# Designing a minibinder against an HTH tetR-type domain-containing protein

The target, an HTH tetR-type domain-containing protein: MKTRDRILECALQLFNQKGEPNVSTMEVANEMGISPGNLYYHFHGKEPLVLGLFERFQQELTPLLDPPADAHLAPDDYWLFLHLIVERLAHYRFLFQDLSNLAGRLPKLAKGIRNLLNALKRTLASLLARLKAAGQLVSDTQALGQLVEQITMTLLFSLDYQRILDREGEVRVVVYQIMMLVAPHLLLPARLATEQMALRYLDEHD

The starting binder: DRERLLRIIEEAIELLKIFGLFDEELLDLVIEKVEDFAEKNDDDDDPFSESELFLIFVQAFFAYKRKKGRER

Folding the sequences together gives this model.
Amino acid sequence: MKTRDRILECALQLFNQKGEPNVSTMEVANEMGISPGNLYYHFHGKEPLVLGLFERFQQELTPLLDPPADAHLAPDDYWLFLHLIVERLAHYRFLFQDLSNLAGRLPKLAKGIRNLLNALKRTLASLLARLKAAGQLVSDTQALGQLVEQITMTLLFSLDYQRILDREGEVRVVVYQIMMLVAPHLLLPARLATEQMALRYLDEHD
Amino acid sequence: DRERLLRIIEEAIELLKIFGLFDEELLDLVIEKVEDFAEKNDDDDDPFSESELFLIFVQAFFAYKRKKGRER
Repeated sequence: MKTRDRILECALQLFNQKGEPNVSTMEVANEMGISPGNLYYHFHGKEPLVLGLFERFQQELTPLLDPPADAHLAPDDYWLFLHLIVERLAHYRFLFQDLSNLAGRLPKLAKGIRNLLNALKRTLASLLARLKAAGQLVSDTQALGQLVEQITMTLLFSLDYQRILDREGEVRVVVYQIMMLVAPHLLLPARLATEQMALRYLDEHD
Repeated sequence: DRERLLRIIEEAIELLKIFGLFDEELLDLVIEKVEDFAEKNDDDDDPFSESELFLIFVQAFFAYKRKKGRER
């Protein structure tokens, strides 16, 4: 049914614009031109709206974090995946700019975030182990473990950090930050290529 | 809304070129799947769900990679 999806889309836009604490279910219903009772039939309050949006986000990220084995992905494909992950974080920015409050109130969200983070860390660790086995990384296993933590923390909190500093939380800035975290761990040919790609990526004229 | 669709495709092309992943076969697959989606949703007030378009692109990319893997 399209009505449920239309409610979620409207809630997403309002939550991203105003922050979840400043949006009521009545405001969502009014924006859509439906009765509050009609909205309540689909979502029994604001908590189910937040969880429904998180479930949609989770479904979008799942194929990037657990790609099909028969796709035969190369390491360079994962730069695209990094961009796509960050773009989805920004699409749902109300979650990640208010995560401490929302996860504190919503145990199902907190659990879902932890599960998603664990999947992300496993995928990153697997990729880095593959690059190290191929002789492309200079860093030892412990340093690469800290790199995974640094990437994960940046993905989760950079948009909120930038908002607190009164900056535009741009996808390209977050991706660039992560490229610059990774680059020092690469052997010189790949390091230079990554640094050059990062500079092209920051160019807003493209 | 054909103009918006073309703009989204142009942005995807630029992204793929930055990462060295651009290929006309991939672009053809993306266009095909987006057009199929647009036909199925022709009577919507909002013809494009952002979530569905995102997943279409990801699935087109995987289909492309599988095809290239079989050709090698």

All structures and effects on binding described here came from computational prediction, not laboratory measurement.

Step 1. Consider four binder replacements, glutamate 14 to aspartate, phenylalanine 19 to tyrosine, phenylalanine 61 to aspartate and lysine 65 to histidine, which greatly worsened predicted binding. The variant could not be placed reliably on the target. Phe19 had nestled among target Trp79, Leu80, Met197 and Tyr201, and Phe61 against target Asp77, Leu80 and Phe81. A carboxylate at 61 probably suited neither the greasy neighbours nor the acidic one, though no replacement was isolated. The starting design remained the running best.

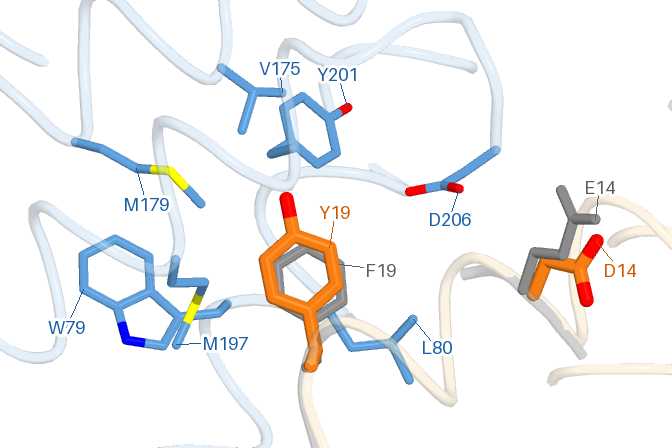
Phenylalanine 19 to tyrosine and glutamate 14 to aspartate, overlaid on the earlier pose near target Trp79, Leu80 and Tyr201, with old side chains gray, new ones orange and target residues blue. Throughout, dashed lines are the polar contacts of just the one model drawn; the discussion ignores those that don't recur across predictions.

Step 2. The model suggested that changing aspartate 44 to tyrosine and glutamine 59 to aspartate left affinity about where it was. Loop position 44 made no lasting contact either way, and position 59 lost only a glancing touch on target Pro63. Neither replacement was kept.

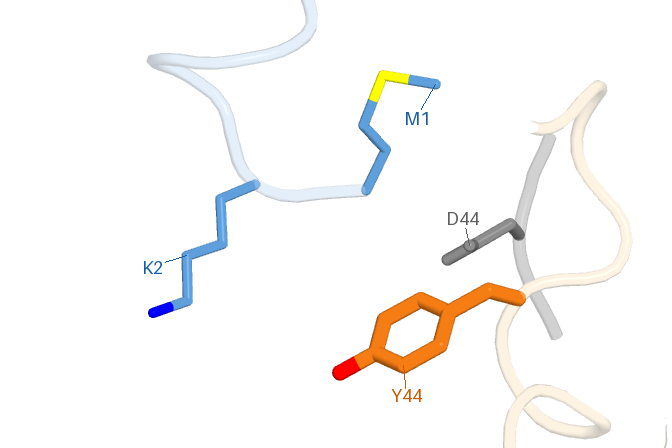
Aspartate 44 to tyrosine, with target Met1 and Lys2.

Step 3. Predicted affinity for the variant with phenylalanine 57 to tryptophan and arginine 66 to tyrosine, both in helix 3, went down. Trp57 reached target Leu80 as well as Leu84, while Tyr66 stayed against target Asp70 without arginine's salt bridge. Either the added bulk or the lost charge pairing might have mattered. Both were dropped.

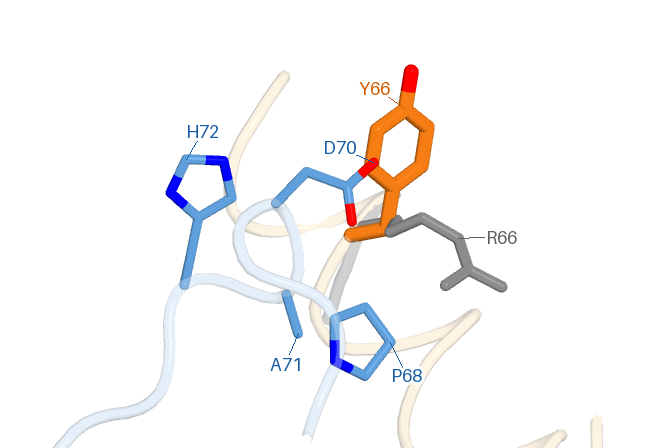
Arginine 66 to tyrosine, with target Pro68 and Asp70.

Step 4. A variant with leucine 21 to arginine, glutamate 50 to tyrosine, serine 51 to arginine and phenylalanine 61 to tyrosine was set against the running best, and its computed binding was far inferior. Arg21 traded nonpolar contact with target Leu80 for a salt bridge to Asp77. Arg51 paired with target Glu60 but approached the positive Arg56. The new polar bonds apparently did not repay these costs, and the variant was discarded.

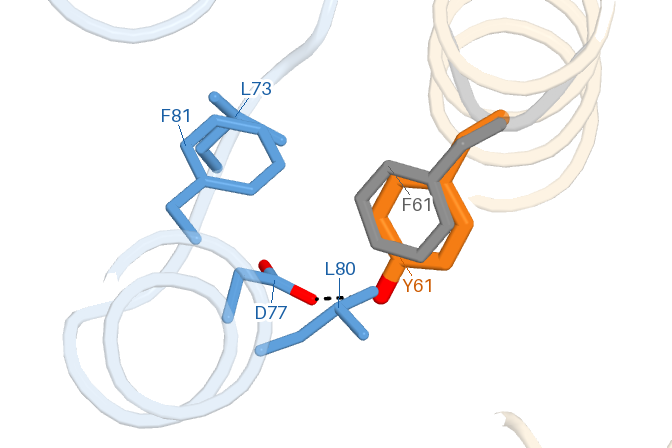
Phenylalanine 61 to tyrosine, with target Asp77, Leu80 and Phe81.

Step 5. With aspartate 44 to glutamine and phenylalanine 57 to methionine, the modelled interface was likely on a par with the running best. Gln44 stayed clear of the target, and Met57 gave up the ring's contact with target Leu84, suggesting that this contact was dispensable. Neither was adopted.

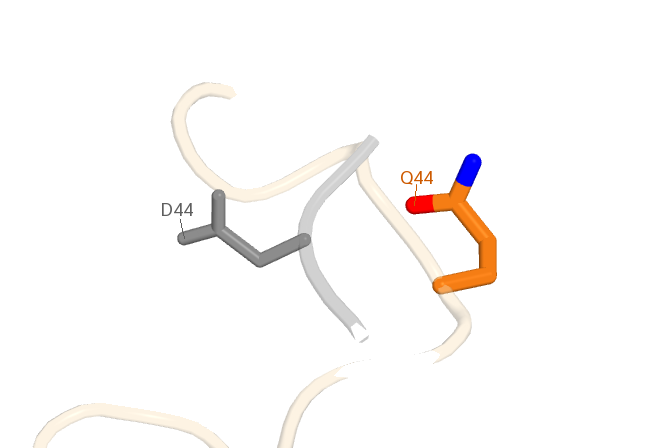
Aspartate 44 to glutamine, with the old binder overlaid on the new pose and no target residue near enough to draw.

Step 6. Consider leucine 16 to histidine with phenylalanine 54 to tyrosine, which worsened predicted binding. Leu16 had only grazed target Leu80, whereas Phe54 had lain against target Glu60, Leu84 and Arg88. Both Tyr54 and the binder's Phe57 lost Leu84, perhaps because accommodating the hydroxyl shifted helix 3. The running best stood.

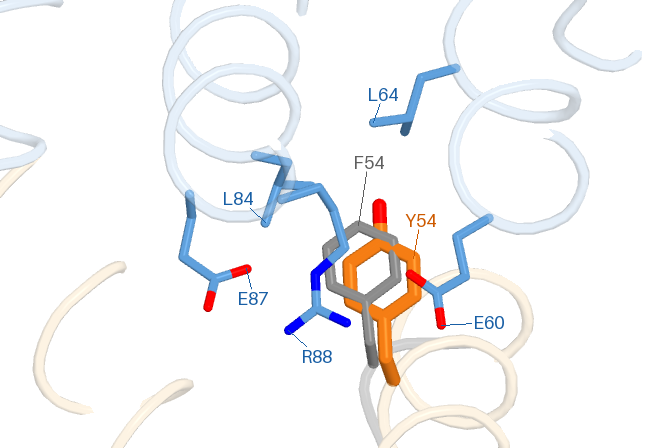
Phenylalanine 54 to tyrosine, with target Glu60, Leu84 and Arg88.

Step 7. The model suggested that leucine 21 to phenylalanine, phenylalanine 57 to methionine, phenylalanine 61 to leucine and lysine 65 to glycine left affinity much lower. Leu61 retained target Leu80 but lost Asp77 and Phe81. Gly65 surrendered the salt bridge to target Asp77, and glycine also tends to loosen helices. This thinner coverage plausibly explained the loss, and nothing was kept.

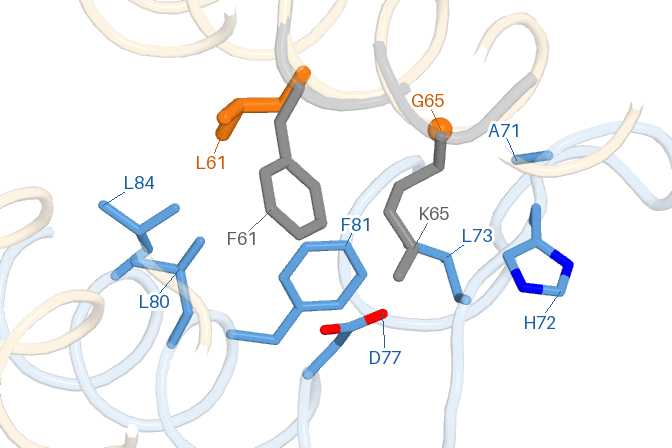
Phenylalanine 61 to leucine and lysine 65 to glycine, with target Asp77, Leu80 and Phe81.

Step 8. Predicted affinity with serine 51 to aspartate and phenylalanine 62 to leucine stayed about the same. Asp51 formed salt bridges with target Arg56 and Arg88 but sat near the acidic Glu9 and Glu60. Leu62 held only target Pro68 from a broad, proline-rich patch. Gains and losses may have cancelled, and the starting design stayed.

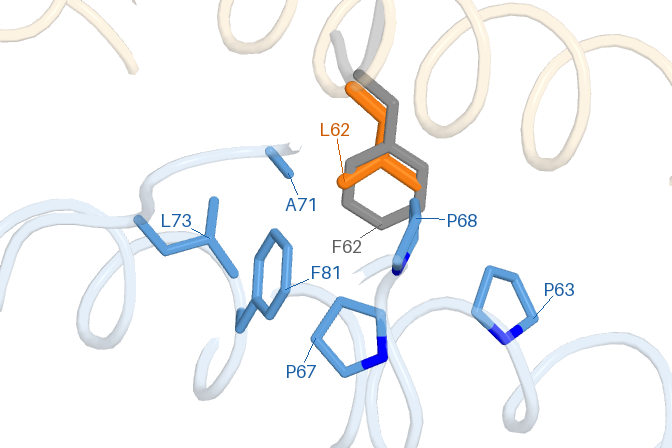
Phenylalanine 62 to leucine, with target Pro63, Pro67, Pro68 and Phe81.

Step 9. A variant with isoleucine 18 to phenylalanine and phenylalanine 19 to histidine, both in helix 1, was set against the running best, and its computed binding was superior. Phe18 spread across target Met197, Arg200 and Tyr201, preserving the backbone hydrogen bond to Arg200. His19 lost target His83 and Met179 but kept its other neighbours and hydrogen-bonded to Tyr201. Wider packing, the new bond or both could have helped. The pair entered the running best.

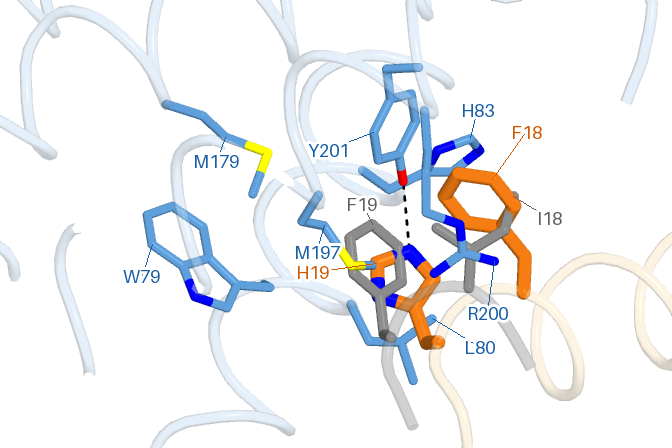
Isoleucine 18 to phenylalanine and phenylalanine 19 to histidine, with target Trp79, Met197, Arg200 and Tyr201.

Step 10. With leucine 16 to tyrosine and aspartate 44 to methionine, the modelled interface was likely worse. Tyr16 gained packing against target Leu80, but Met44 merely rested on target Met1, whose backbone Asp44 had hydrogen-bonded in the new running best. Binder Lys65 also lost packing against target Asp77. The contacts did not single out a cause, and both replacements were dropped.

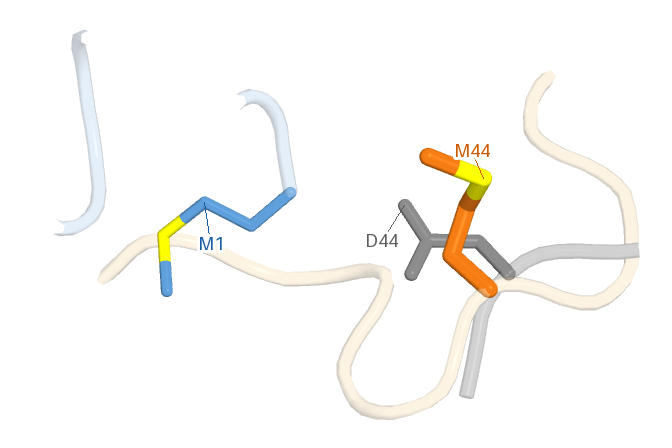
Aspartate 44 to methionine, with target Met1.

Step 11. Consider leucine 15 to isoleucine with phenylalanine 18 to glutamine, which sharply worsened predicted binding. Ile15, branched nearer the backbone, only brushed target Leu80 and His83, where leucine had packed. Gln18 left the target's Met197, Arg200 and Tyr201 for a hydrogen bond to Glu204. Helix 1 seemingly lost its nonpolar grip at both positions, and neither replacement survived.

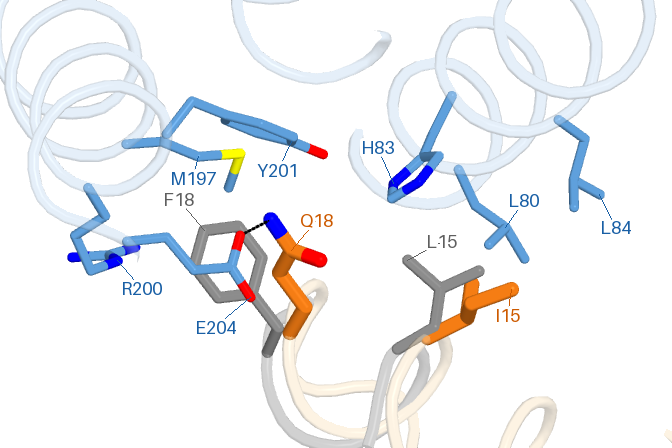
Leucine 15 to isoleucine and phenylalanine 18 to glutamine, with target Leu80, His83, Tyr201 and Glu204.

Step 12. The model suggested that leucine 15 to methionine and phenylalanine 57 to methionine left affinity essentially unchanged. The longer Met15 retained target Leu80 and His83 and added Leu84 and Glu87, while Met57 again released Leu84. Binder residues 18 and 19 shed some packing, possibly offsetting any gain. The running best was retained.

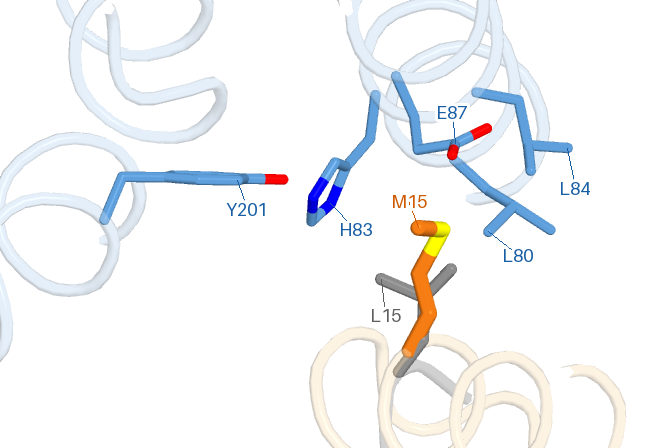
Leucine 15 to methionine, with target Leu80, His83, Leu84 and Glu87.

Step 13. Predicted affinity with leucine 16 to aspartate, leucine 21 to tyrosine, aspartate 44 to histidine and serine 51 to aspartate fell steeply. Asp16 lay near the similarly charged target Glu204, binder residues 15 and 21 both left target Leu80, and His44 lost the bond to target Met1. Asp51 behaved much as in step 8, so a disturbed helix 1 seemed the likelier cause. The variant was set aside.

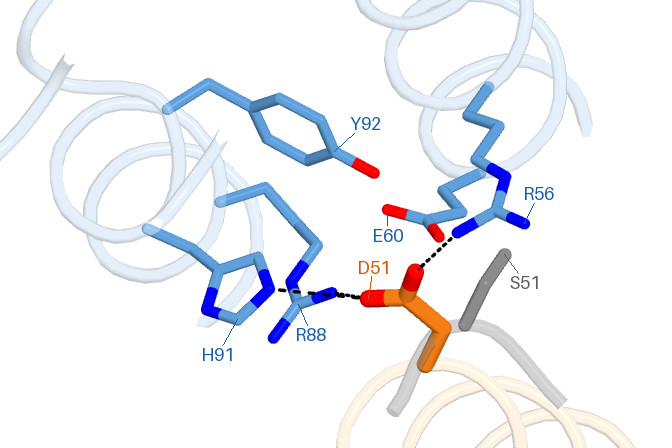
Serine 51 to aspartate, with target Arg56, Glu60, Arg88 and His91.

Step 14. A variant with alanine 12 to arginine, isoleucine 13 to valine, phenylalanine 62 to leucine and arginine 66 to alanine was set against the running best, and its computed binding was superior. Arg12 made a new salt bridge to target Glu87, despite nearby Arg88, while Val13 stayed off the interface. Leu62 kept target Pro68 and Phe81 but lost Pro63 and Pro67, and Ala66 touched target Asp70 without a salt bridge. The new charge pair was a plausible but unproven contributor. All four were carried forward.

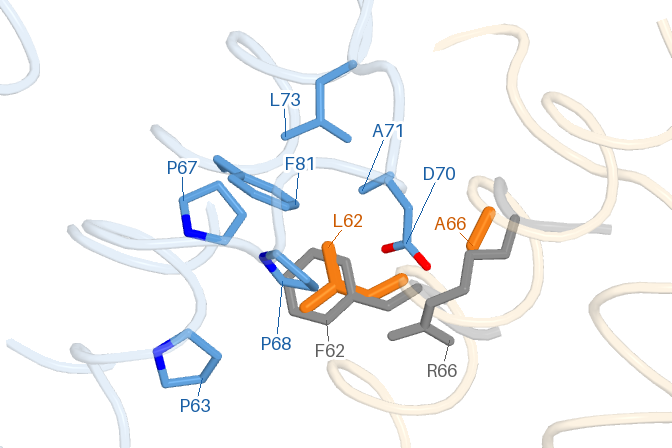
Phenylalanine 62 to leucine and arginine 66 to alanine, with target Pro68, Asp70 and Phe81.

Step 15. With aspartate 1 to glycine, phenylalanine 48 to valine, glutamine 59 to asparagine and phenylalanine 61 to histidine, the modelled interface was likely about equal to the running best. The first three positions had little or no target contact. His61 kept a flat ring against target Leu80 and Phe81 and hydrogen-bonded to Asp77, apparently an adequate substitute. None was adopted.

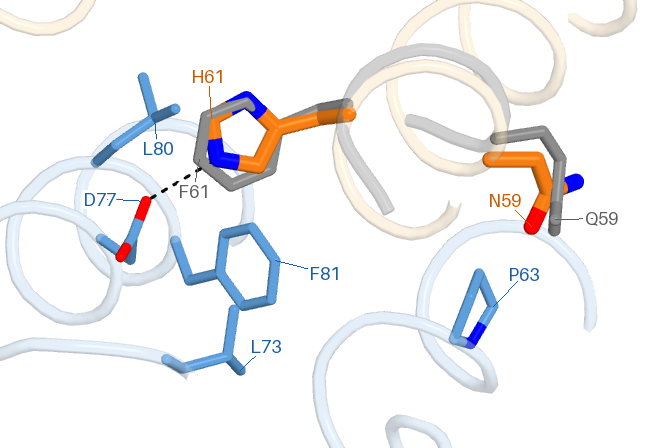
Phenylalanine 61 to histidine and glutamine 59 to asparagine, with target Pro63, Asp77, Leu80 and Phe81.

Step 16. Consider leucine 62 to alanine, lysine 65 to glutamate, alanine 66 to leucine and arginine 70 to tyrosine, which made predicted binding far worse. Ala62 scarcely reached target Pro68 and lost Phe81, while Glu65 faced target Asp77 with a like charge. Lost packing and repulsion probably outweighed the new hydrogen bond from binder Tyr70 to target Asp70. The set was discarded.

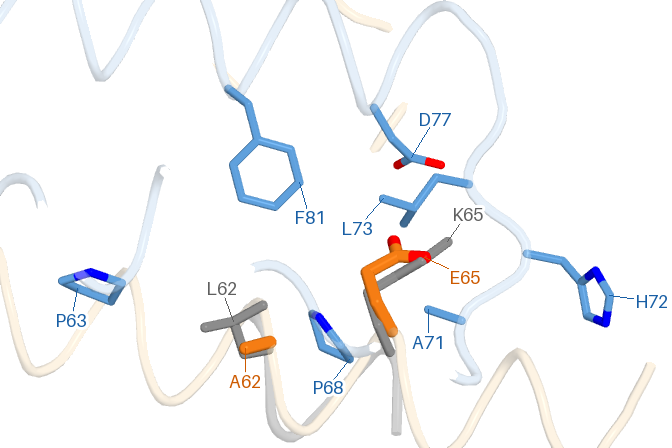
Lysine 65 to glutamate and leucine 62 to alanine, with target Pro68, Asp77 and Phe81.

Step 17. The model suggested that phenylalanine 18 to glutamate, aspartate 46 to tyrosine, phenylalanine 57 to isoleucine and glutamine 59 to tyrosine left affinity lower. Glu18 abandoned the target's Met197, Arg200 and Tyr201 for a salt bridge to Arg172, and Ile57 lost target Leu84. The tyrosines added packing on target Met1 and Pro63, but, as in step 11, losing the ring at 18 appeared costly. Nothing was kept.

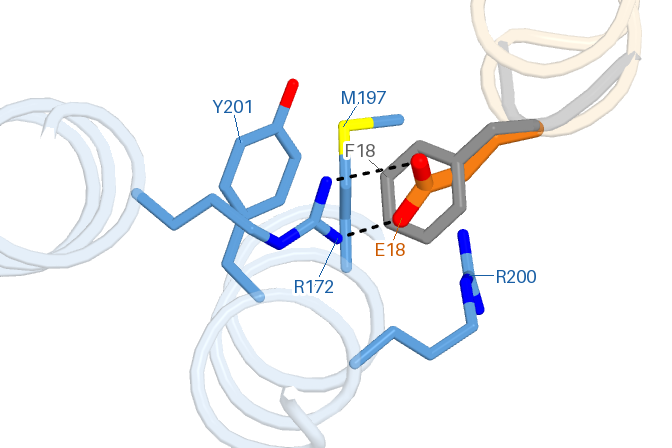
Phenylalanine 18 to glutamate, with target Arg172, Met197, Arg200 and Tyr201.

The best design overall combined steps 9 and 14, had a confidently modelled interface and was predicted to bind better than the start: DRERLLRIIEERVELLKFHGLFDEELLDLVIEKVEDFAEKNDDDDDPFSESELFLIFVQAFLAYKAKKGRER

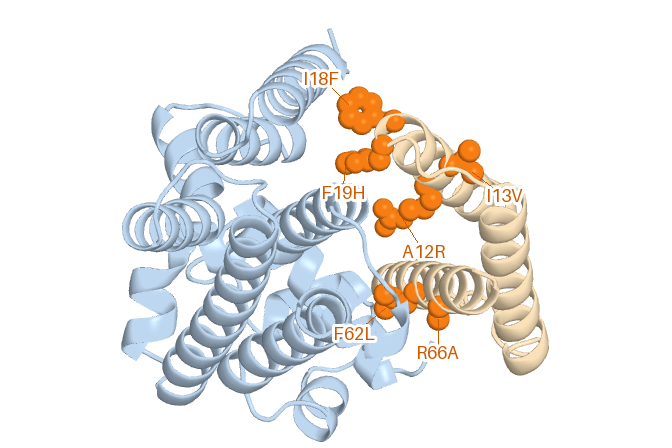
The final complex, with the target pale blue, the binder pale orange and side chains that differ from the start as orange spheres.

In helix 1, the predictions favored leucine or methionine at 15 against target Leu80 and His83, and phenylalanine at 18 paired with histidine at 19 around target Met197 and Tyr201. Arginine at 12, facing target Glu87, belonged to an improving set. Leucine at loop position 21 helped cover target Leu80.

In helix 3, they favored phenylalanine at 54 on target Leu84, phenylalanine or histidine at 61 on Leu80 and Phe81, a sizeable nonpolar residue at 62 by Pro68, and lysine at 65 opposite Asp77. Binder Val58 sat on target Pro63 and Leu64 but was never varied. Positions 57 and 66 tolerated methionine and alanine, respectively.

The predictions disfavored glutamine or glutamate at 18, acidic residues facing target Asp77, very small side chains at 62 or 65, and trading packing on target Leu80 for polar contacts. Because every step combined replacements, these preferences for individual positions remained inferences.